Interviewer: The target is the immunity protein 35 domain-containing protein from Lysobacter.

Its sequence: MAAIDFEAARHLAQTRIASHAHLGQDEFVLVPEHTRETARGWVFFYNSREFVETGNASAMLAGNGPILVERDGTVIDLPTHCDWEEAIRTP

The starting minibinder: SNDRLTEGEFKLALFEELPNISLASLERDPGRITRTLKEKLPGVSEERIRELLREVVREARERYRAQ

Computed backbone of the complex, before any changes:
Amino acid sequence: MAAIDFEAARHLAQTRIASHAHLGQDEFVLVPEHTRETARGWVFFYNSREFVETGNASAMLAGNGPILVERDGTVIDLPTHCDWEEAIRTP
Amino acid sequence: SNDRLTEGEFKLALFEELPNISLASLERDPGRITRTLKEKLPGVSEERIRELLREVVREARERYRAQ
Repeated sequence: MAAIDFEAARHLAQTRIASHAHLGQDEFVLVPEHTRETARGWVFFYNSREFVETGNASAMLAGNGPILVERDGTVIDLPTHCDWEEAIRTP
Repeated sequence: SNDRLTEGEFKLALFEELPNISLASLERDPGRITRTLKEKLPGVSEERIRELLREVVREARERYRAQ
């Protein structure tokens, strides 16, 4: 399988975070300035649209572990209980 | 007894039950959240669960201010 590019990875991450929000809930959006590229792929961070757009701390999500998209297109929800750098070393 | 429960272990249990929950929701009804977590963590006291929940909220708000 050929390696995917960044735009494909971003699209996969957007799809994954959309699946975390249910109908009638606030939309979740990527925070693109926090995206990190690693040898394994890209780590995407996200939060609620309200928090990102307004800065309202009460709208900030908890339990929104980042999304790793590996270069083969595999999408992994990273855990929230440890640093993302540690999580990607353990696959 | 799970009085040694780490914050990391607590966060895992909390967010398995309530993923992607807003801080407002965590603060609005801590009694309901504690009751739900008691079912998941039966060996952990209600007092310990409430303490850990407050710490999770405090850390998340500090992270926001540190940005």

Designer: Every structure and every effect on binding here is a computed prediction, not a measurement.

Interviewer: What does S22L do to the binder?

Designer: Ser22 sits in a loop, just brushing the target from Ser58 to Leu61. With leucine, predicted affinity falls sharply, and the starting design remains the template for further mutations. No reliable binding arrangement emerges, so perhaps this loop runs too close to the target for a larger side chain.

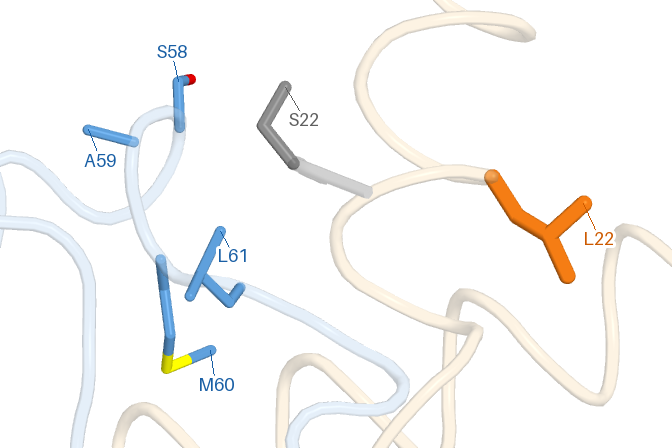
S22L overlaid on the earlier design's pose beside target Ser58 to Leu61, with the old side chain gray, the new one orange and target residues blue. Each close-up shows one of several predicted models, with close polar atoms joined by dashes; the discussion ignores those that don't recur across predictions.

Interviewer: How about A60F with R61H?

Designer: Both are in the binder's third helix, where Ala60 grazes target Met60, and Arg61 grazes target Ala57, Ser58 and Met60. The pair is expected to hurt. Phe60 rests against target Met60 and Ala62, but His61 finds no lasting contact, and binder Leu23 loses its packing against Met60. The ring may compete with Leu23, though either mutation could be responsible.

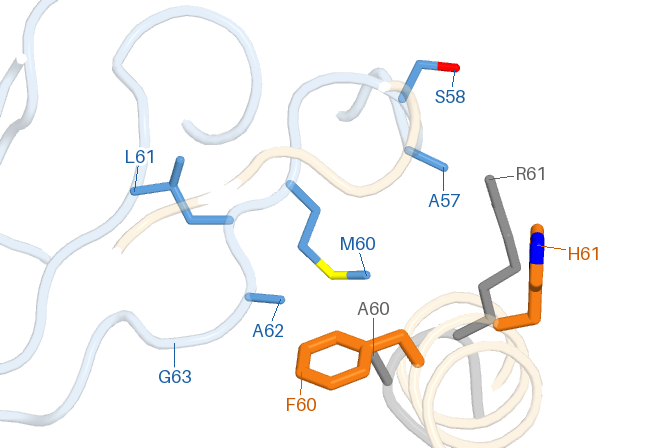
A60F and R61H with target Ala57, Ser58, Met60 and Ala62.

Interviewer: And N20Y?

Designer: The binder's loop residue Asn20 lies against target Phe28 and Tyr46, hydrogen-bonds to Tyr46, and pairs its backbone with that of target Ala62. Predicted affinity falls steeply, and the binder cannot be placed with confidence. Tyrosine is probably too big for a site that suits a compact amide.

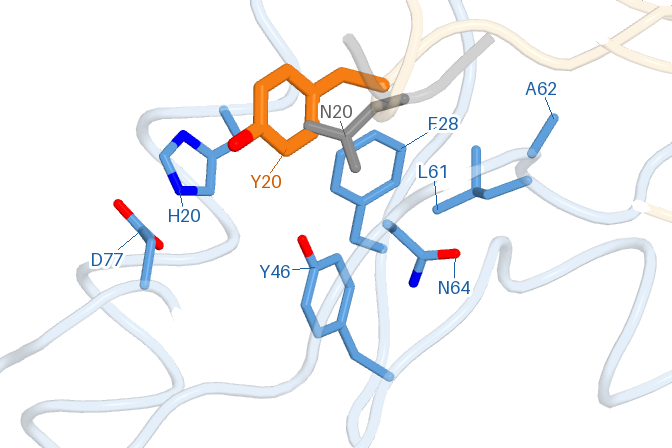
N20Y among target Phe28, Tyr46, Ala62 and Asn64.

Interviewer: What happens with L23F?

Designer: Leu23, in the binder's second helix, nestles against target Met60 and shares a backbone hydrogen bond with it. Phenylalanine is expected to hurt badly. The complex becomes uncertain, possibly because a rigid ring fits poorly where the backbones must meet.

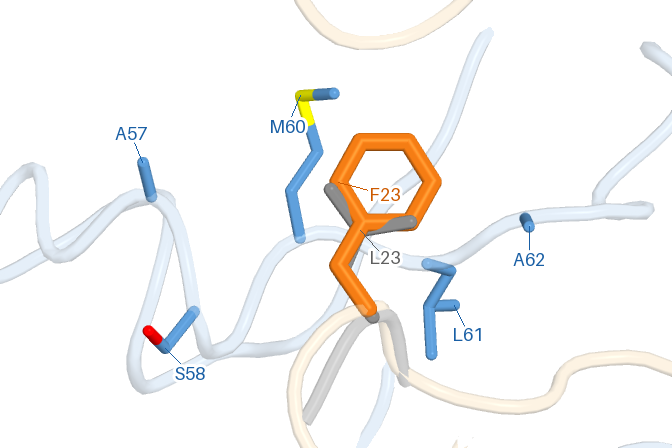
L23F beside target Met60, Leu61 and Ala62.

Interviewer: What about F15E together with L23Y?

Designer: Phe15, in the binder's first helix, covers target Ala62 and Gly63, while Leu23 meets target Met60. Predicted affinity falls a long way, leaving no dependable pose. A charge on a largely nonpolar patch and a bulky ring at position 23 could each be costly, but their effects can't be separated.

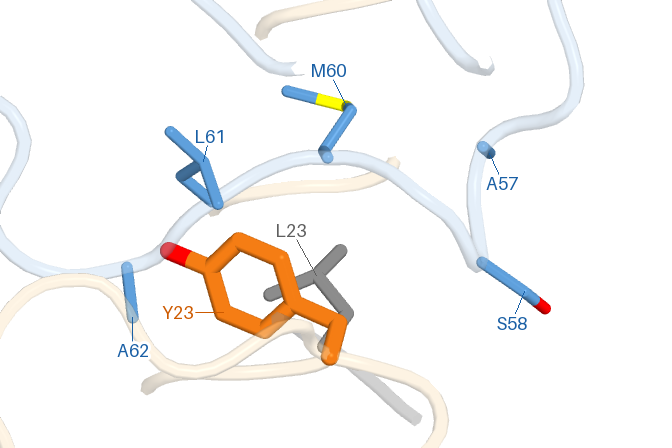
L23Y beside target Met60, Leu61 and Ala62.

Interviewer: How do E7L and G8E fare?

Designer: In the binder's first helix, Glu7 has no persistent target contact, and Gly8 only skims target His81. Predicted affinity rises, and this design becomes the template. Leu7 stays off the target, while Glu8 and binder Leu12 now lean on His81. Glutamate offers more contact surface than glycine and generally favors helices more, which may explain the gain, although neither mutation is tested alone.

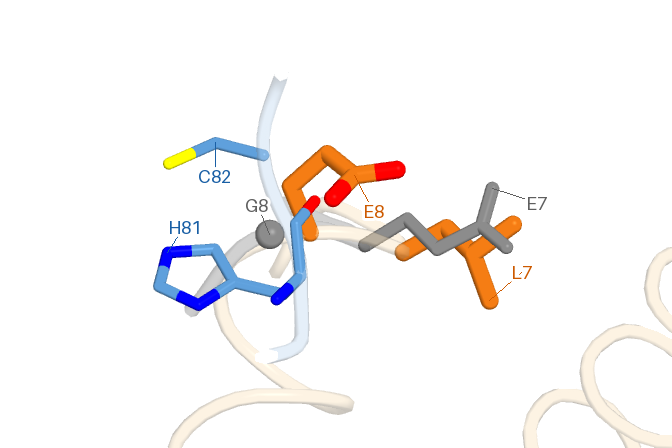
E7L and G8E with target His81 and Cys82.

Interviewer: What does F15W do on that template?

Designer: Binder Phe15 here touches target Ala62, Gly63 and Thr80. The mutation is expected to hurt. Tryptophan reaches the same residues, but binder Leu12 loses its contact with target His81, suggesting that the larger ring nudges the first helix.

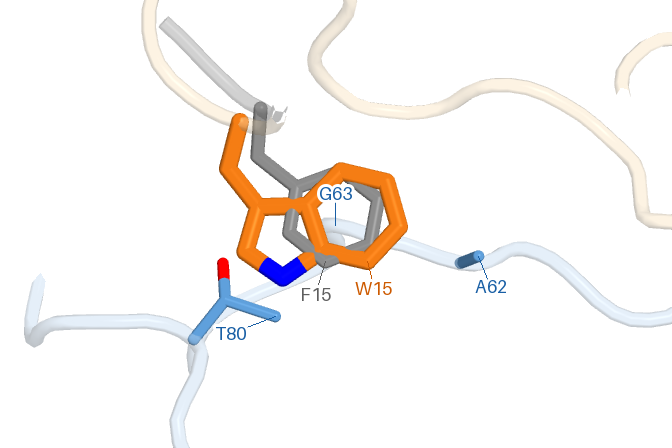
F15W against target Ala62, Gly63 and Thr80.

Interviewer: And E8A with N20D?

Designer: Binder Glu8 rests on target His81. Binder Asn20 has its earlier contacts, plus backbone hydrogen bonds to target Gln25 and Gly63. There is a large fall in predicted affinity, with no trustworthy placement. Aspartate would swap a hydrogen-bond donor for a charge beside aromatic rings, a plausible penalty, but trimming Glu8 may contribute.

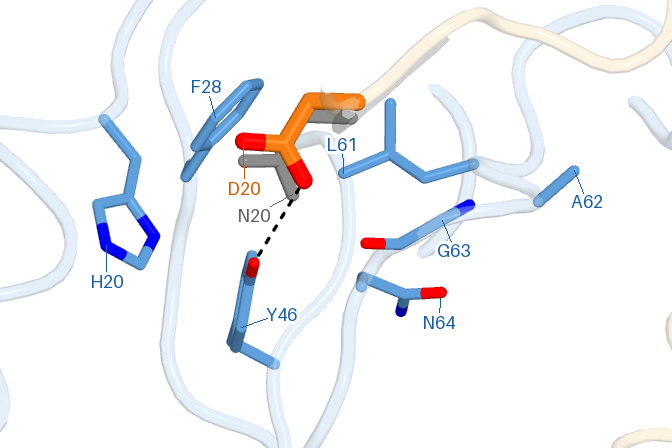
N20D among target Phe28, Tyr46, Ala62 and Gly63.

Interviewer: What about N20M and Y64M?

Designer: Binder Asn20 holds that same network. Tyr64, in the binder's third helix, lies against target Phe51 and Met60 and hydrogen-bonds to the backbone of target Gly55. Together the mutations are expected to hurt greatly, and no clear pose emerges. Methionine replaces neither the amide nor the aromatic ring and its hydroxyl, so either loss could matter.

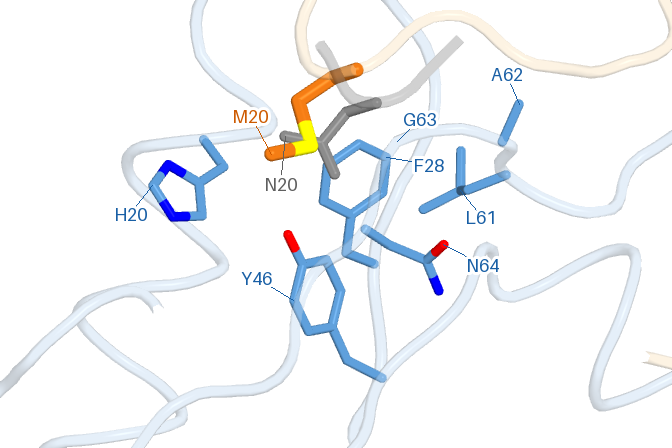
N20M among target Phe28, Tyr46, Ala62 and Asn64.

Interviewer: What does P30A do?

Designer: Pro30, in the binder's second helix, makes no steady contact with the target. Alanine is expected to help, and it joins the template. It doesn't engage the target either, so contacts don't explain the gain. Removing a proline may steady the helix.

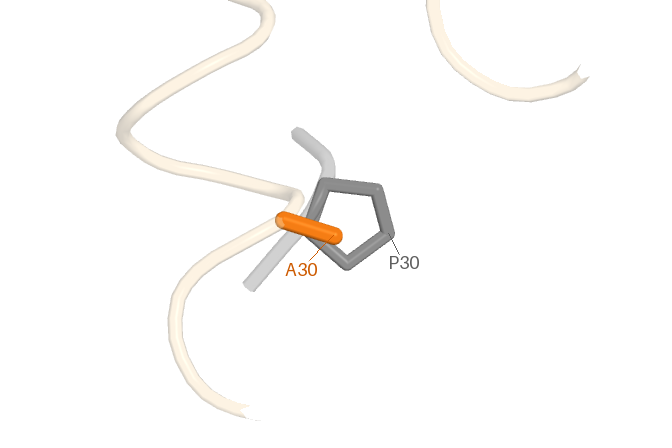
P30A, with no target residue near enough to draw.

Interviewer: How does F15W fare with Ala30 in place?

Designer: In this template, binder Phe15 sits over target Ala62 and Gly63. Predicted affinity falls sharply. Tryptophan keeps those contacts and adds target Thr80, so lost contacts aren't the explanation. Its shape may simply suit this patch less well.

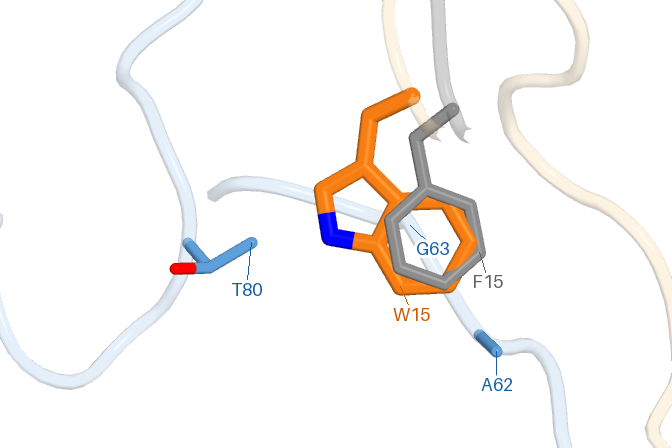
F15W with target Ala62, Gly63 and Thr80.

Interviewer: And F15Q?

Designer: This replaces the same ring over target Ala62 and Gly63. It is expected to hurt severely, and the binder has no convincing placement. Those small target residues probably offer a flat surface that a phenyl ring covers better than a flexible, polar chain.

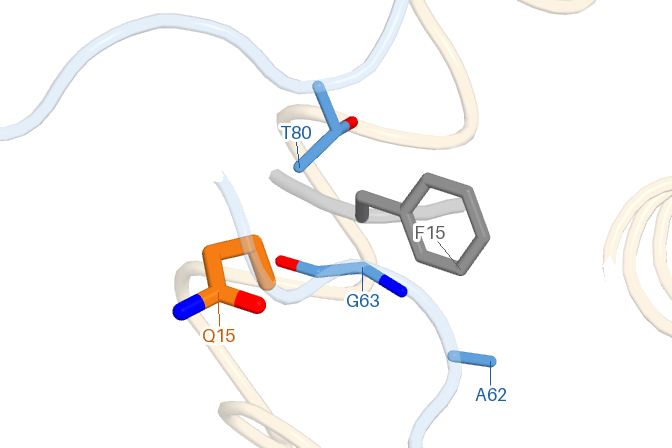
F15Q with target Ala62, Gly63 and Thr80.

Interviewer: What about I21V?

Designer: Ile21, in the binder's loop, hydrogen-bonds backbone to backbone with target Ala62. Predicted affinity is essentially unchanged, and the template keeps isoleucine. Valine preserves the bond, presumably because a similar branched side chain supports the same loop shape.

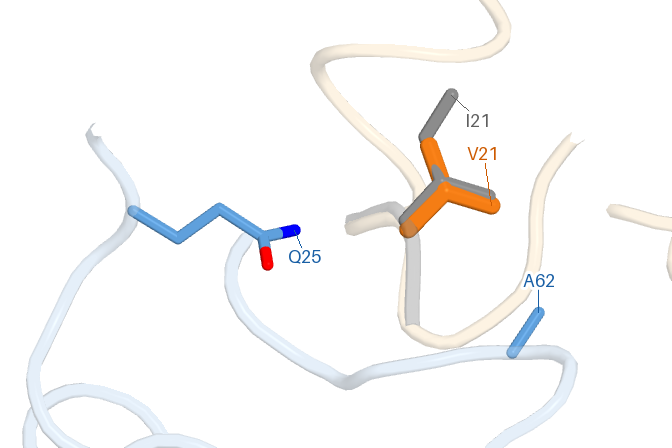
I21V near target Gln25 and Ala62.

Interviewer: What happens with A24G?

Designer: Ala24, in the binder's second helix, touches target Ser58 and shares a backbone hydrogen bond with it. Predicted affinity rises, making this the template. Glycine gives up the packing but keeps the bond. Elsewhere, binder Arg61 settles against target Met60, while target His34 gains packing from binder Tyr64 and a hydrogen bond from binder Gln67. Losing the methyl group may let the third helix approach more closely.

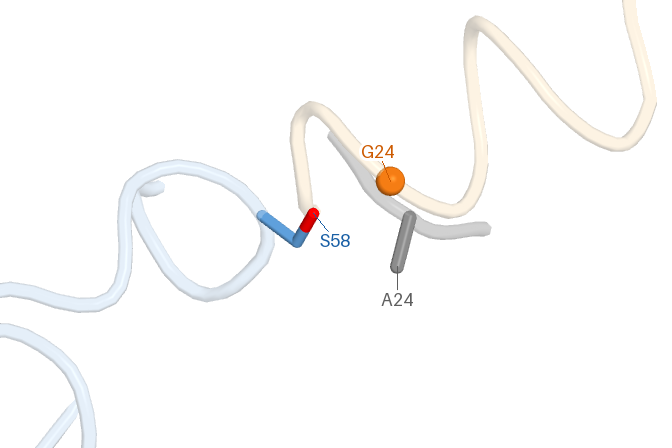
A24G beside target Ser58.

Interviewer: How does L23F behave next to Gly24?

Designer: Binder Leu23 still has its packing and backbone bond with target Met60. Predicted affinity falls steeply. Phenylalanine keeps both and also reaches target Leu61 and Ala62. However, binder Asn20 loses its backbone bond to target Gly63, binder Arg61 leaves Met60, and binder Gln67 loses its bond to target His34. The extra bulk seems to gain local contact by unsettling the wider interface.

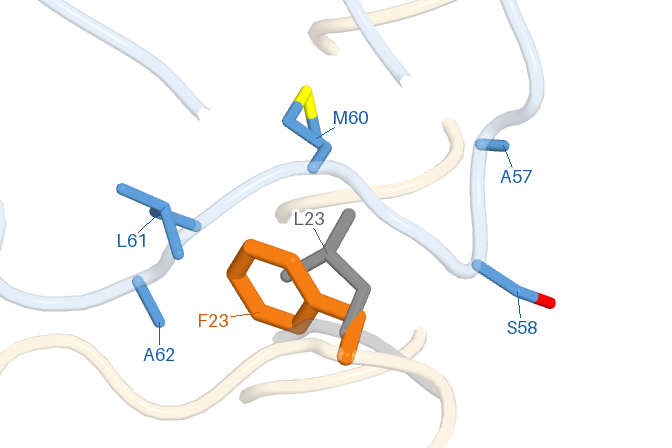
L23F with target Met60, Leu61 and Ala62.

Interviewer: And E8F?

Designer: Binder Glu8 now only brushes target His81 and Cys82. Phenylalanine is expected to hurt a great deal. It presses on His81, but binder Lys11 loses that contact, and binder Arg61 and Tyr64 lose their packing with target Met60 and His34, respectively. The ring may displace Lys11 and tilt the binder.

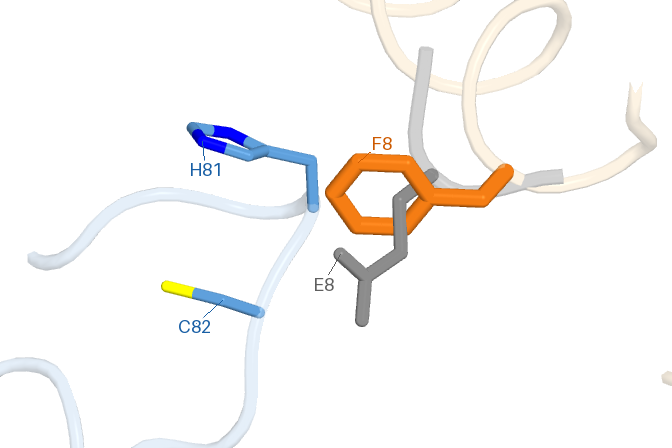
E8F near target His81 and Cys82.

Interviewer: What about F15Q combined with N20D?

Designer: Binder Phe15 covers target Ala62, Gly63 and Thr80, while binder Asn20 keeps its hydrogen bonds and lies against target Phe28, Tyr46 and Asn64. Predicted affinity falls sharply, and the pose shifts. Gln15 hydrogen-bonds to the backbone of target Leu78, and Asp20 retains only the Phe28 contact. Binder Pro19 and Ser22 pick up target His20 and Ser58, but binder Tyr64 and Gln67 lose their packing with target His34 and Phe45. The new contacts apparently cannot replace the original ones.

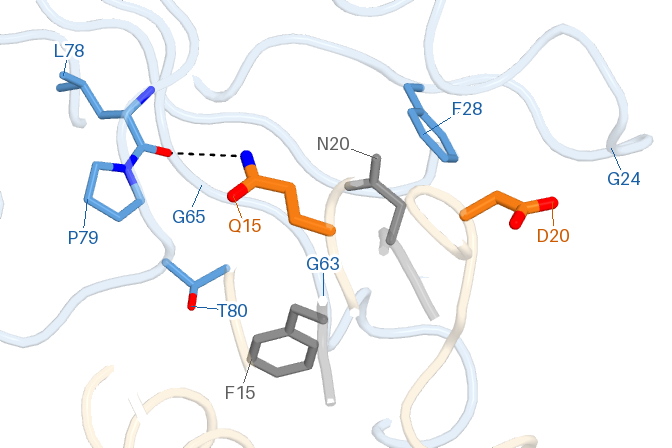
F15Q and N20D with target Phe28, Gly63, Leu78 and Thr80.

Interviewer: Which design comes out best overall?

Designer: The one carrying E7L, G8E, A24G and P30A. Its predicted affinity is far above the starting design's, and its interface is modelled with confidence.

Its sequence: SNDRLTLEEFKLALFEELPNISLGSLERDAGRITRTLKEKLPGVSEERIRELLREVVREARERYRAQ

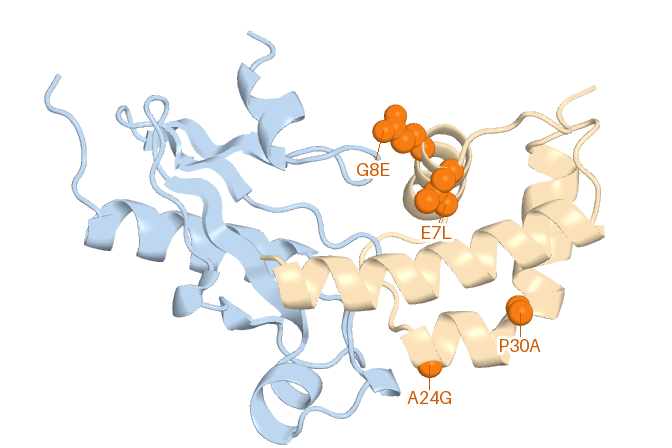
The final complex, with the target pale blue, the binder pale orange and side chains that differ from the start as orange spheres.

Interviewer: So what does this target want from a binder?

Designer: The predictions favor a binder whose residues 20 to 24 lie close along the target, making backbone hydrogen bonds to its Ser58, Met60, Ala62 and Gly63. That stretch does best with asparagine at 20 against target Phe28 and Tyr46, isoleucine or valine at 21, a small serine at 22, leucine at 23 and glycine at 24.

On one flank, they favor binder Phe15 over target Ala62, Gly63 and Thr80, with binder Lys11 and Leu12 against target His81 and the Leu7 and Glu8 pair in the same helix. On the other, binder Arg61 meets target Met60, binder Tyr64 sits among target Val31, His34, Phe51 and Met60, and binder Gln67 hydrogen-bonds to His34. Away from the interface, alanine is preferred to proline at binder position 30.

The predictions argue against aromatic rings at binder positions 8, 20 and 23, extra bulk at 22, and either a larger ring or a polar side chain at 15. A bigger residue can touch more of this target and still lower predicted affinity, so judge each mutation by what happens across the whole interface.